Client: The target is DNA-directed RNA polymerase subunit omega from Trichlorobacter lovleyi: MARVTVEDCLEKVDNRFMLVMMASKRVKQLYKGAKPLIDPKNNRHVVTSLREIAAGKLSAELSSKRSA

The starting binder is: SEEERERRRVRKEVRKKLRKLRKAARKAASPREARRVLRRVRRILRELRKSKSPRIRYWADVFPELAEILKPEPSPIEQAAQAISLLEFLINSQ

In silico complex, binder last:
Amino acid sequence: MARVTVEDCLEKVDNRFMLVMMASKRVKQLYKGAKPLIDPKNNRHVVTSLREIAAGKLSAELSSKRSA
Amino acid sequence: SEEERERRRVRKEVRKKLRKLRKAARKAASPREARRVLRRVRRILRELRKSKSPRIRYWADVFPELAEILKPEPSPIEQAAQAISLLEFLINSQ
């Protein structure tokens, strides 16, 4: 299941290390109480973050626009 | 705050260890030497899981899941380099 999600993410982000960086940033936000942008379905934060990226809910442009 | 001071102290300590580990990883000529570097990374993670900072403990707990996103079947040399880079990124991002 997580392997398929990573493959879907790679259609949006074609660099695995960049994908890890995006997922890491989102996991931190979820840890701090941010609301998931998709139905998490009892998934852990890393899987939820990957699903958000695969669904196009998190882009590099959107992430940088959120800066405090 | 006391927790922010703890996180800064841990970051500095881990950065020093990672600098040495990156040099060792570059010199690793065999899978055995690369696995030795990986064991040292794992030791650092074990120490981080005991940190007084909940945020640091959380990062140490999710590290393996994040590492799985990288390369699905890395060689030991590739795995050592990836693990060091990921740990450095995470410790600098807190």

Consultant: All the structures and binding effects here are predicted, not measured.

Client: Binder E65 meets target V46 and forms a salt bridge with R44, while binder L66 contacts target S24 and V46. Do E65D and L66Q weaken binding?

Consultant: Yes, the predicted loss is large, and no reliable binding position emerges. A shorter acid may struggle to reach R44, and glutamine puts a polar group against V46.

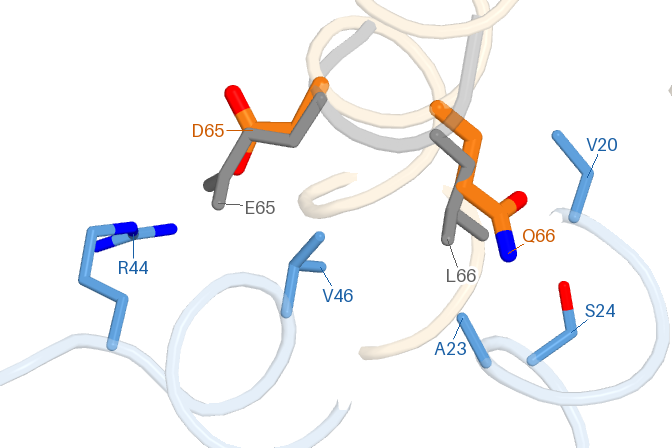
E65D and L66Q overlaid on the parent's pose near target S24, R44 and V46, with old side chains gray, new ones orange and target residues blue. Dashes in these pictures mark polar contacts in a single prediction; some don't hold up in repeat predictions, and the text doesn't count them.

Client: Binder F89 touches target M21. How does F89V, together with L66Y, change affinity?

Consultant: It probably falls sharply, with the binder's placement uncertain. Tyrosine may crowd leucine's space, while valine offers M21 less surface.

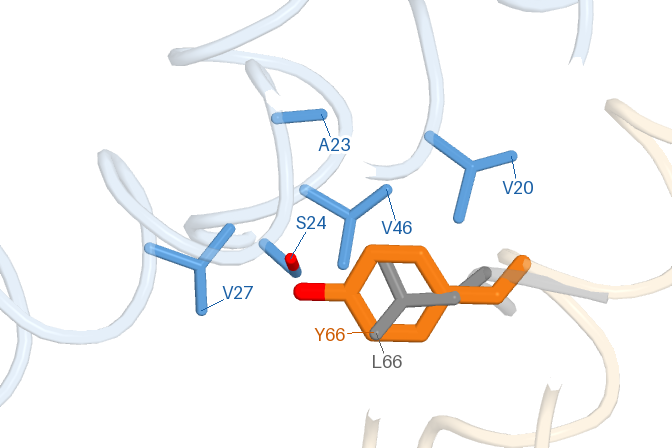
L66Y beside target A23, S24 and V46.

Client: In the binder, W59 lies against target S24 and K28, while E78 has no consistent contact. Do W59F and E78I weaken or strengthen the grip?

Consultant: They are predicted to strengthen it, and this becomes the parent sequence. Neither new residue holds a steady contact, but binder L66 gains target A23 and L86 gains V20, while two polar links elsewhere disappear. The smaller ring may let the helices settle differently.

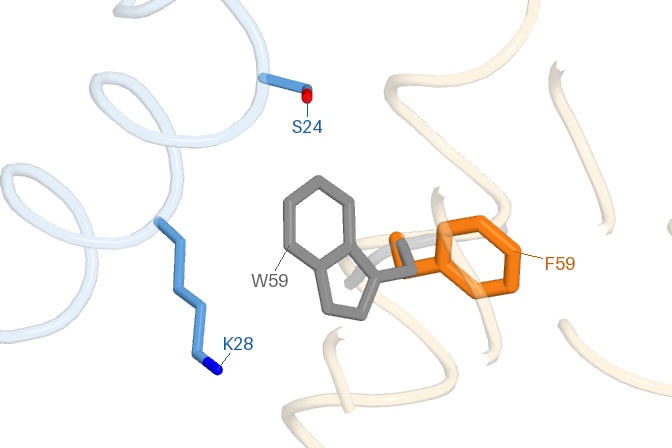
W59F near target S24 and K28.

Client: Binder L70 covers target R16, F17 and V20, and binder L86 also meets V20. Do L70V and L86M weaken binding?

Consultant: Yes, in the model. V70 only grazes R16 and V20, and M86 has no lasting contact, so thinner hydrophobic packing is a likely cause.

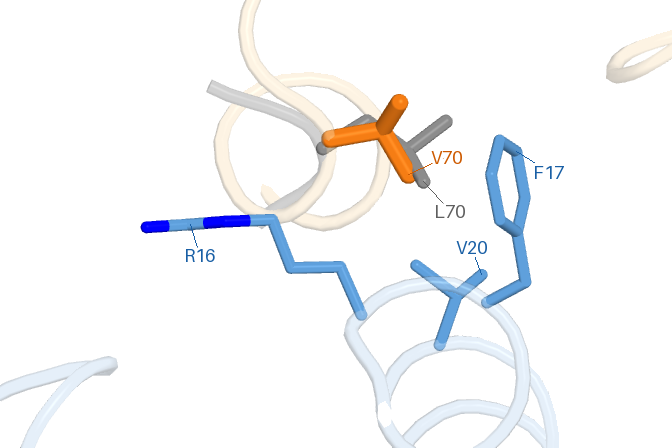
L70V facing target R16, F17 and V20.

Client: Binder L66 now touches target V20, A23, S24 and V46, while L90 brushes S24. How do L66R and L90T change affinity?

Consultant: They probably lower it greatly, leaving no dependable pose. Burying arginine's charge in that mostly nonpolar patch would be costly.

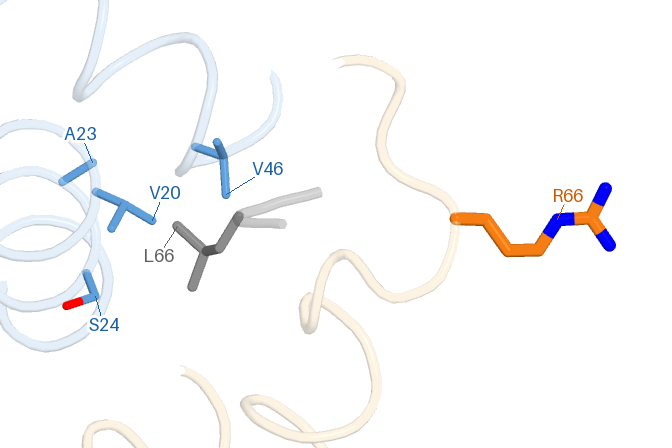
L66R overlaid on the parent's pose at target V20, A23, S24 and V46.

Client: Binder I69 sits against target L19, V20 and L50, with a backbone hydrogen bond to R16. Does I69D, with L70F next door, loosen or tighten the grip?

Consultant: The pair is expected to loosen it severely, and the docking becomes uncertain. Aspartate suits those oily neighbors poorly, and phenylalanine may be too bulky.

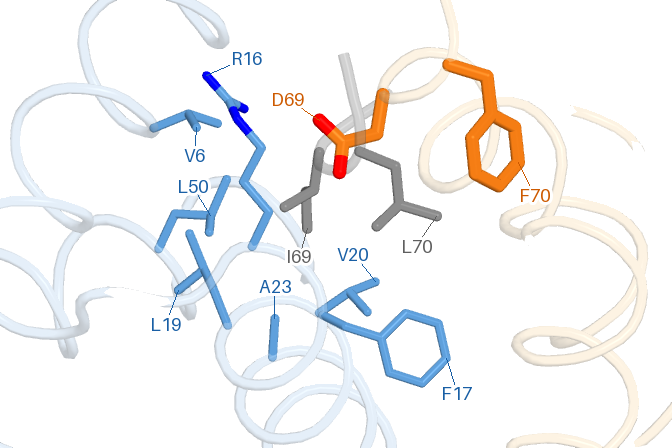
I69D and L70F overlaid on the parent's pose near target F17, L19, V20 and L50.

Client: Back at the binder residues flanking target V46, do E65Q and L66T weaken binding?

Consultant: Yes, heavily, by prediction, and no convincing complex forms. Glutamine cannot make the salt bridge to target R44, and threonine presumably fills less space than leucine.

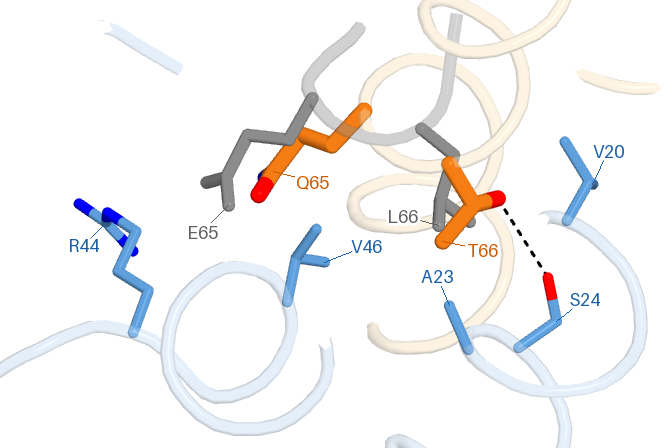
E65Q and L66T near target S24, R44 and V46.

Client: Binder E65 pairs with target R44, and F89 now touches target M21 and S24. How do E65K and F89M change affinity?

Consultant: It probably drops steeply. K65 keeps V46 but puts a positive charge beside R44, suggesting repulsion. M89 retains only M21.

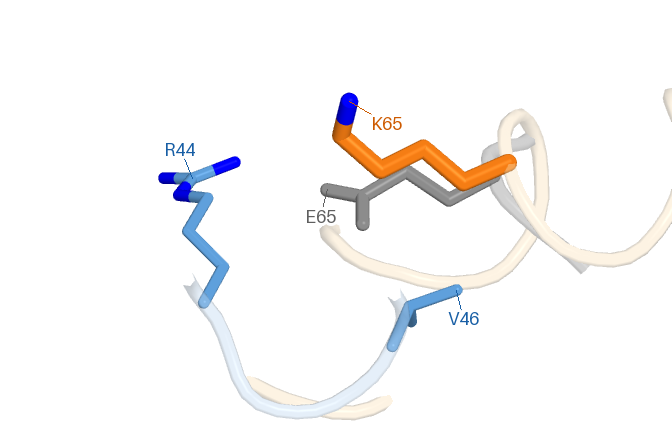
E65K beside target R44 and V46.

Client: At the same positions, do E65H and F89L weaken or strengthen the hold?

Consultant: They weaken the modelled hold considerably. H65 contacts target V46 and hydrogen-bonds to R44, while L89 touches just M21. A hydrogen bond may be no substitute for the charge pair, though both swaps could contribute.

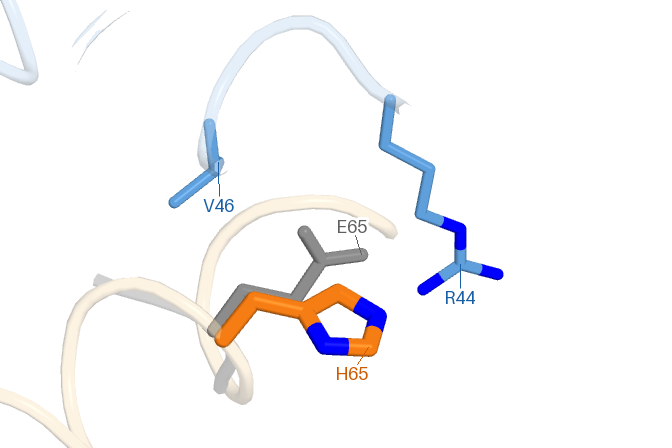
H65, from the swap E65H, with target R44 and V46.

Client: Binder I69 and L86 both contact target V20. Do I69T and L86I weaken binding?

Consultant: Yes, the computed drop is large, with no trustworthy pose. Threonine is smaller and more polar, probably a poor match for target L19, V20 and L50.

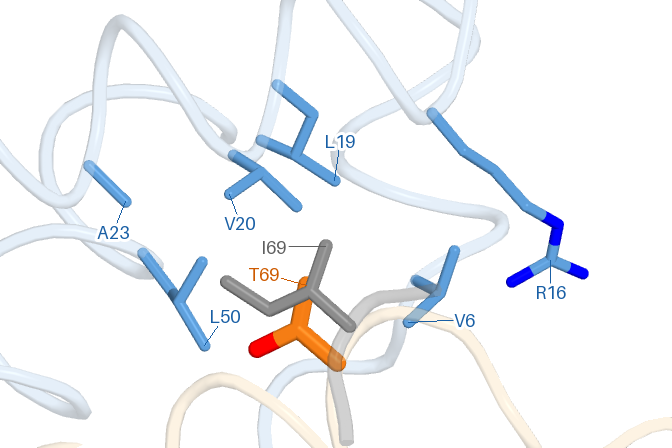
I69T among target L19, V20 and L50.

Client: Binder V62 skims target V46, and L70 spans target R16, F17 and V20. How do V62A and L70Q change affinity?

Consultant: They likely cut it substantially. A62 still skims V46, but Q70 merely brushes F17, and binder S85 and L86 lose contacts. This points to a need for leucine's nonpolar surface at 70.

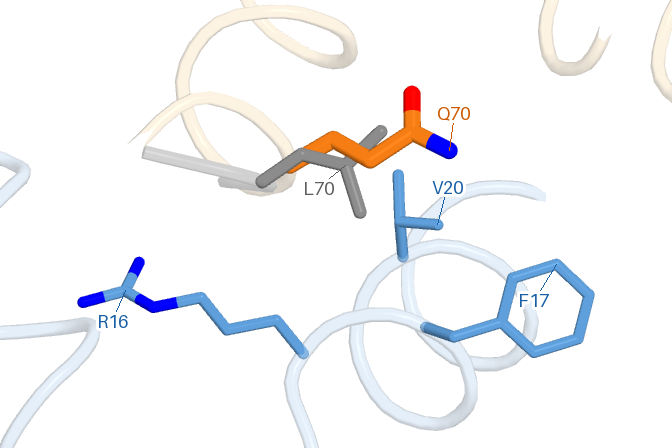
L70Q near target R16, F17 and V20.

Client: Binder S85 touches target F17, and F89 rests against M21 and S24. Do S85W and F89D loosen or tighten the grip?

Consultant: They tighten it in the prediction, and both enter the parent sequence. W85 covers F17 and M21. D89 hydrogen-bonds to S24 and makes a salt bridge and a backbone hydrogen bond with target K28. Plausibly, tryptophan takes over the nonpolar contact while aspartate satisfies the polar neighbors.

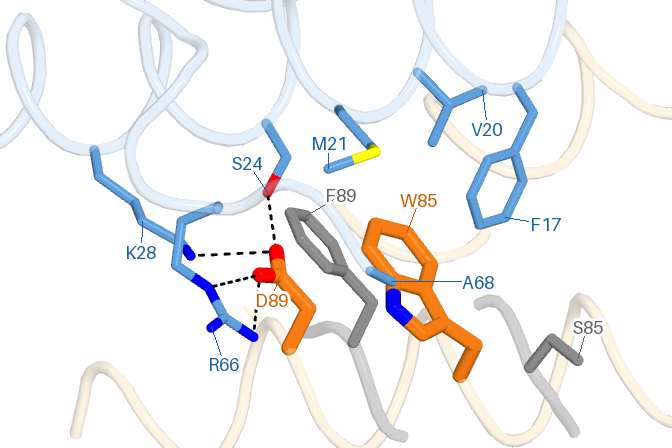
S85W and F89D along target F17, M21, S24 and K28.

Client: Binder L66 meets target A23, S24 and V46, while L90 grazes S24 and K28. Do L66A and L90K weaken binding?

Consultant: Yes, a major loss is predicted, and the binder finds no clear seat. Alanine may leave a cavity, and lysine could repel K28.

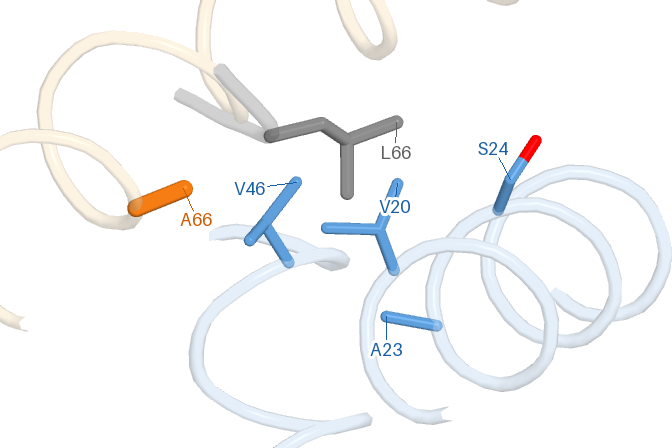
L66A overlaid on the parent's pose by target A23, S24 and V46.

Client: Binder W85 covers target F17 and M21, and D89 bonds to S24 and K28. How do W85K and D89H change affinity?

Consultant: They probably lower it. K85 keeps only F17. H89 touches M21 and hydrogen-bonds to S24 but loses both links to K28, which may explain the decline.

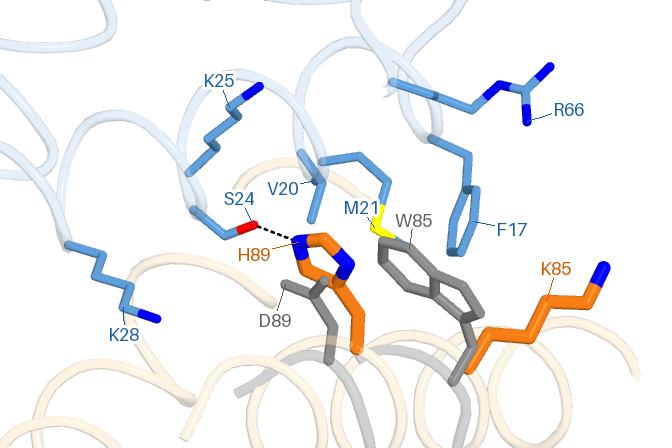
W85K and D89H near target F17, M21, S24 and K28.

Client: Binder I69 now contacts target V6, L19 and V20, while L90 remains peripheral. Do I69V and L90V weaken or strengthen the grip?

Consultant: They are predicted to weaken it greatly. V69 trades V6 for L50, V90 still grazes target S24, and neighboring contacts shuffle. These modest changes don't readily explain so large a loss.

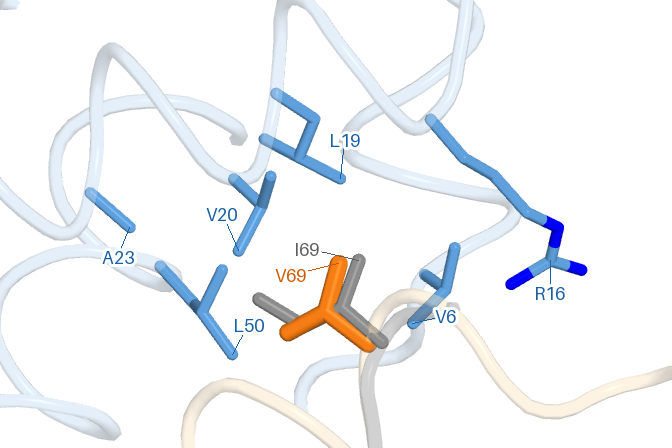
I69V among target V6, L19, V20 and L50.

Client: Binder R55 leans on target Y31, close to the positive K32. Does R55V, combined with L66S, weaken binding?

Consultant: Yes, drastically in the model, with no settled pose. Every replacement of binder L66 has done this, so I suspect the small, polar serine, although L66 never changes alone.

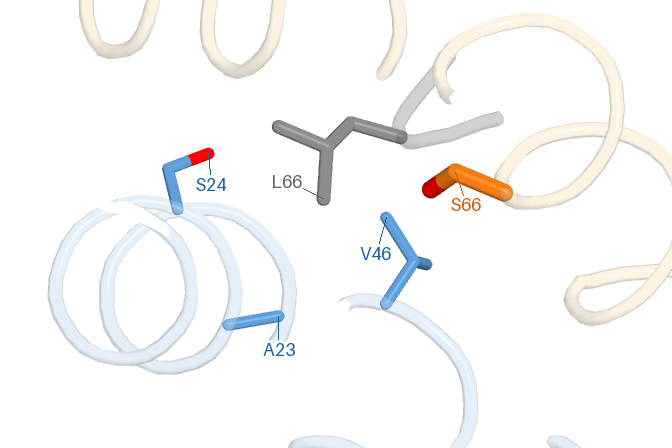
L66S beside target A23, S24 and V46.

Client: Binder P72 touches target R16, and W85 lies over F17 and M21. How do P72G and W85R change affinity?

Consultant: They probably raise it, and the parent sequence takes both. G72 hardly reaches R16 and R85 keeps F17, while binder Q82 gains target F17, L86 regains V20 and I69 regains L50. Other contacts fade. Glycine may permit a better fit, but the cause is unclear.

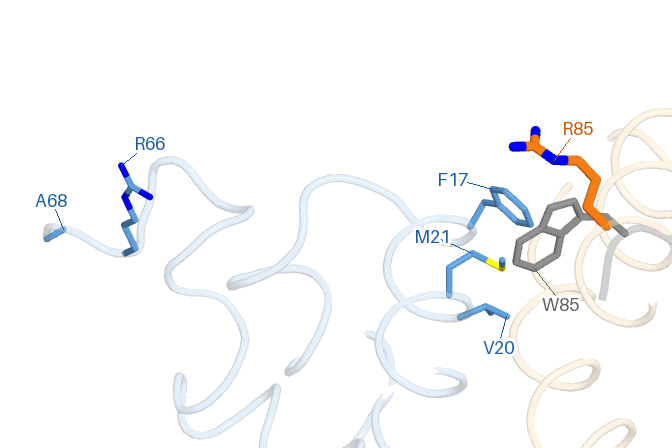
W85R near target F17, V20 and M21.

Client: Binder N92 has no regular contact, and S93 touches target K28. Do N92I and S93D loosen or tighten the hold?

Consultant: They tighten the computed hold, so both carry forward. I92 makes no steady contact, D93 forms a backbone hydrogen bond with K28, and binder R85 gains target M21. Extra negative charge near the lysine may help.

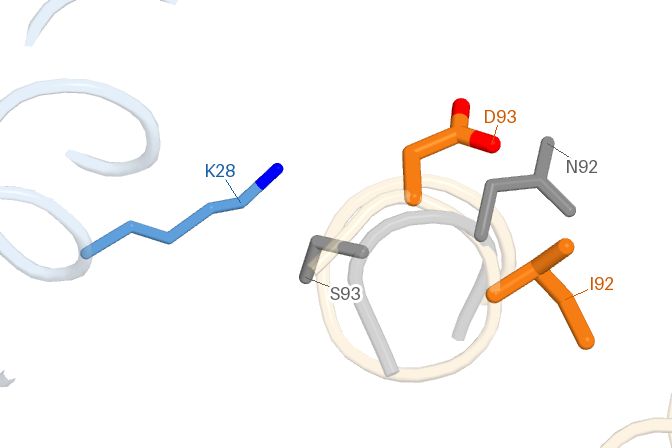
N92I and S93D with target K28.

Client: Binder R55 sits by target Y31 and K32, while D89 engages M21, S24 and K28. Do R55H and D89Y weaken binding?

Consultant: No, predicted binding looks about the same, and the parent sequence stays. H55 keeps Y31 without the like-charge encounter. Y89 gives up the salt bridge but spreads across target M21, S24, K25 and K28, keeping the backbone hydrogen bond. Gains and losses may cancel.

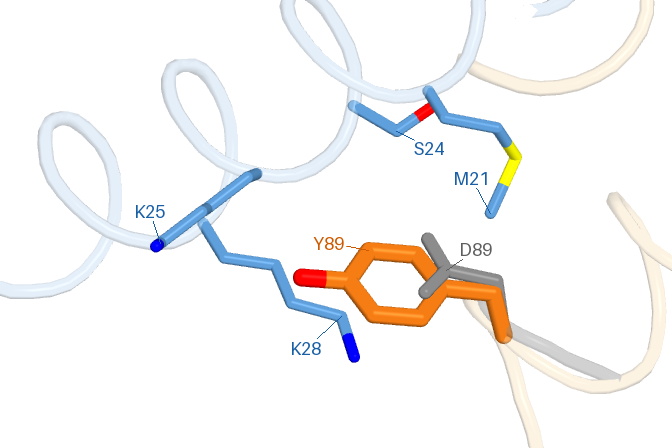
D89Y against target M21, S24, K25 and K28.

Client: Which design is best overall?

Consultant: The one carrying W59F, P72G, E78I, S85R, F89D, N92I and S93D, with a confident modelled interface and far better predicted binding than the start. Its sequence is: SEEERERRRVRKEVRKKLRKLRKAARKAASPREARRVLRRVRRILRELRKSKSPRIRYFADVFPELAEILKGEPSPIIQAAQAIRLLEDLIIDQ

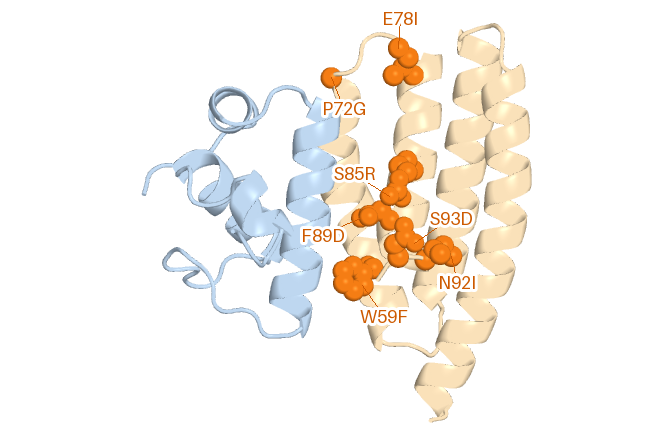
The final complex, with the target pale blue, the binder pale orange and side chains differing from the start as orange spheres.

Client: What does this target want from a binder?

Consultant: The swaps come in pairs, so individual roles are inferred. The predictions favor a closely fitted hydrophobic core: binder L66 by target S24, I69 against V6, V20 and L50, and L70 and L86 around V20. They also favor glutamate at binder 65, paired with target R44.

Around that core, binder F59 meets target K28 and Y31, tryptophan or arginine at 85 covers F17 and M21, and acidic residues at 89 and 93 suit K28, although tyrosine at 89 appears workable.

The predictions argue against shrinking, enlarging or adding polarity to the core at 66, 69 and 70, and against replacing E65, even with aspartate. L90 is best kept too, since every design that changes it fares much worse.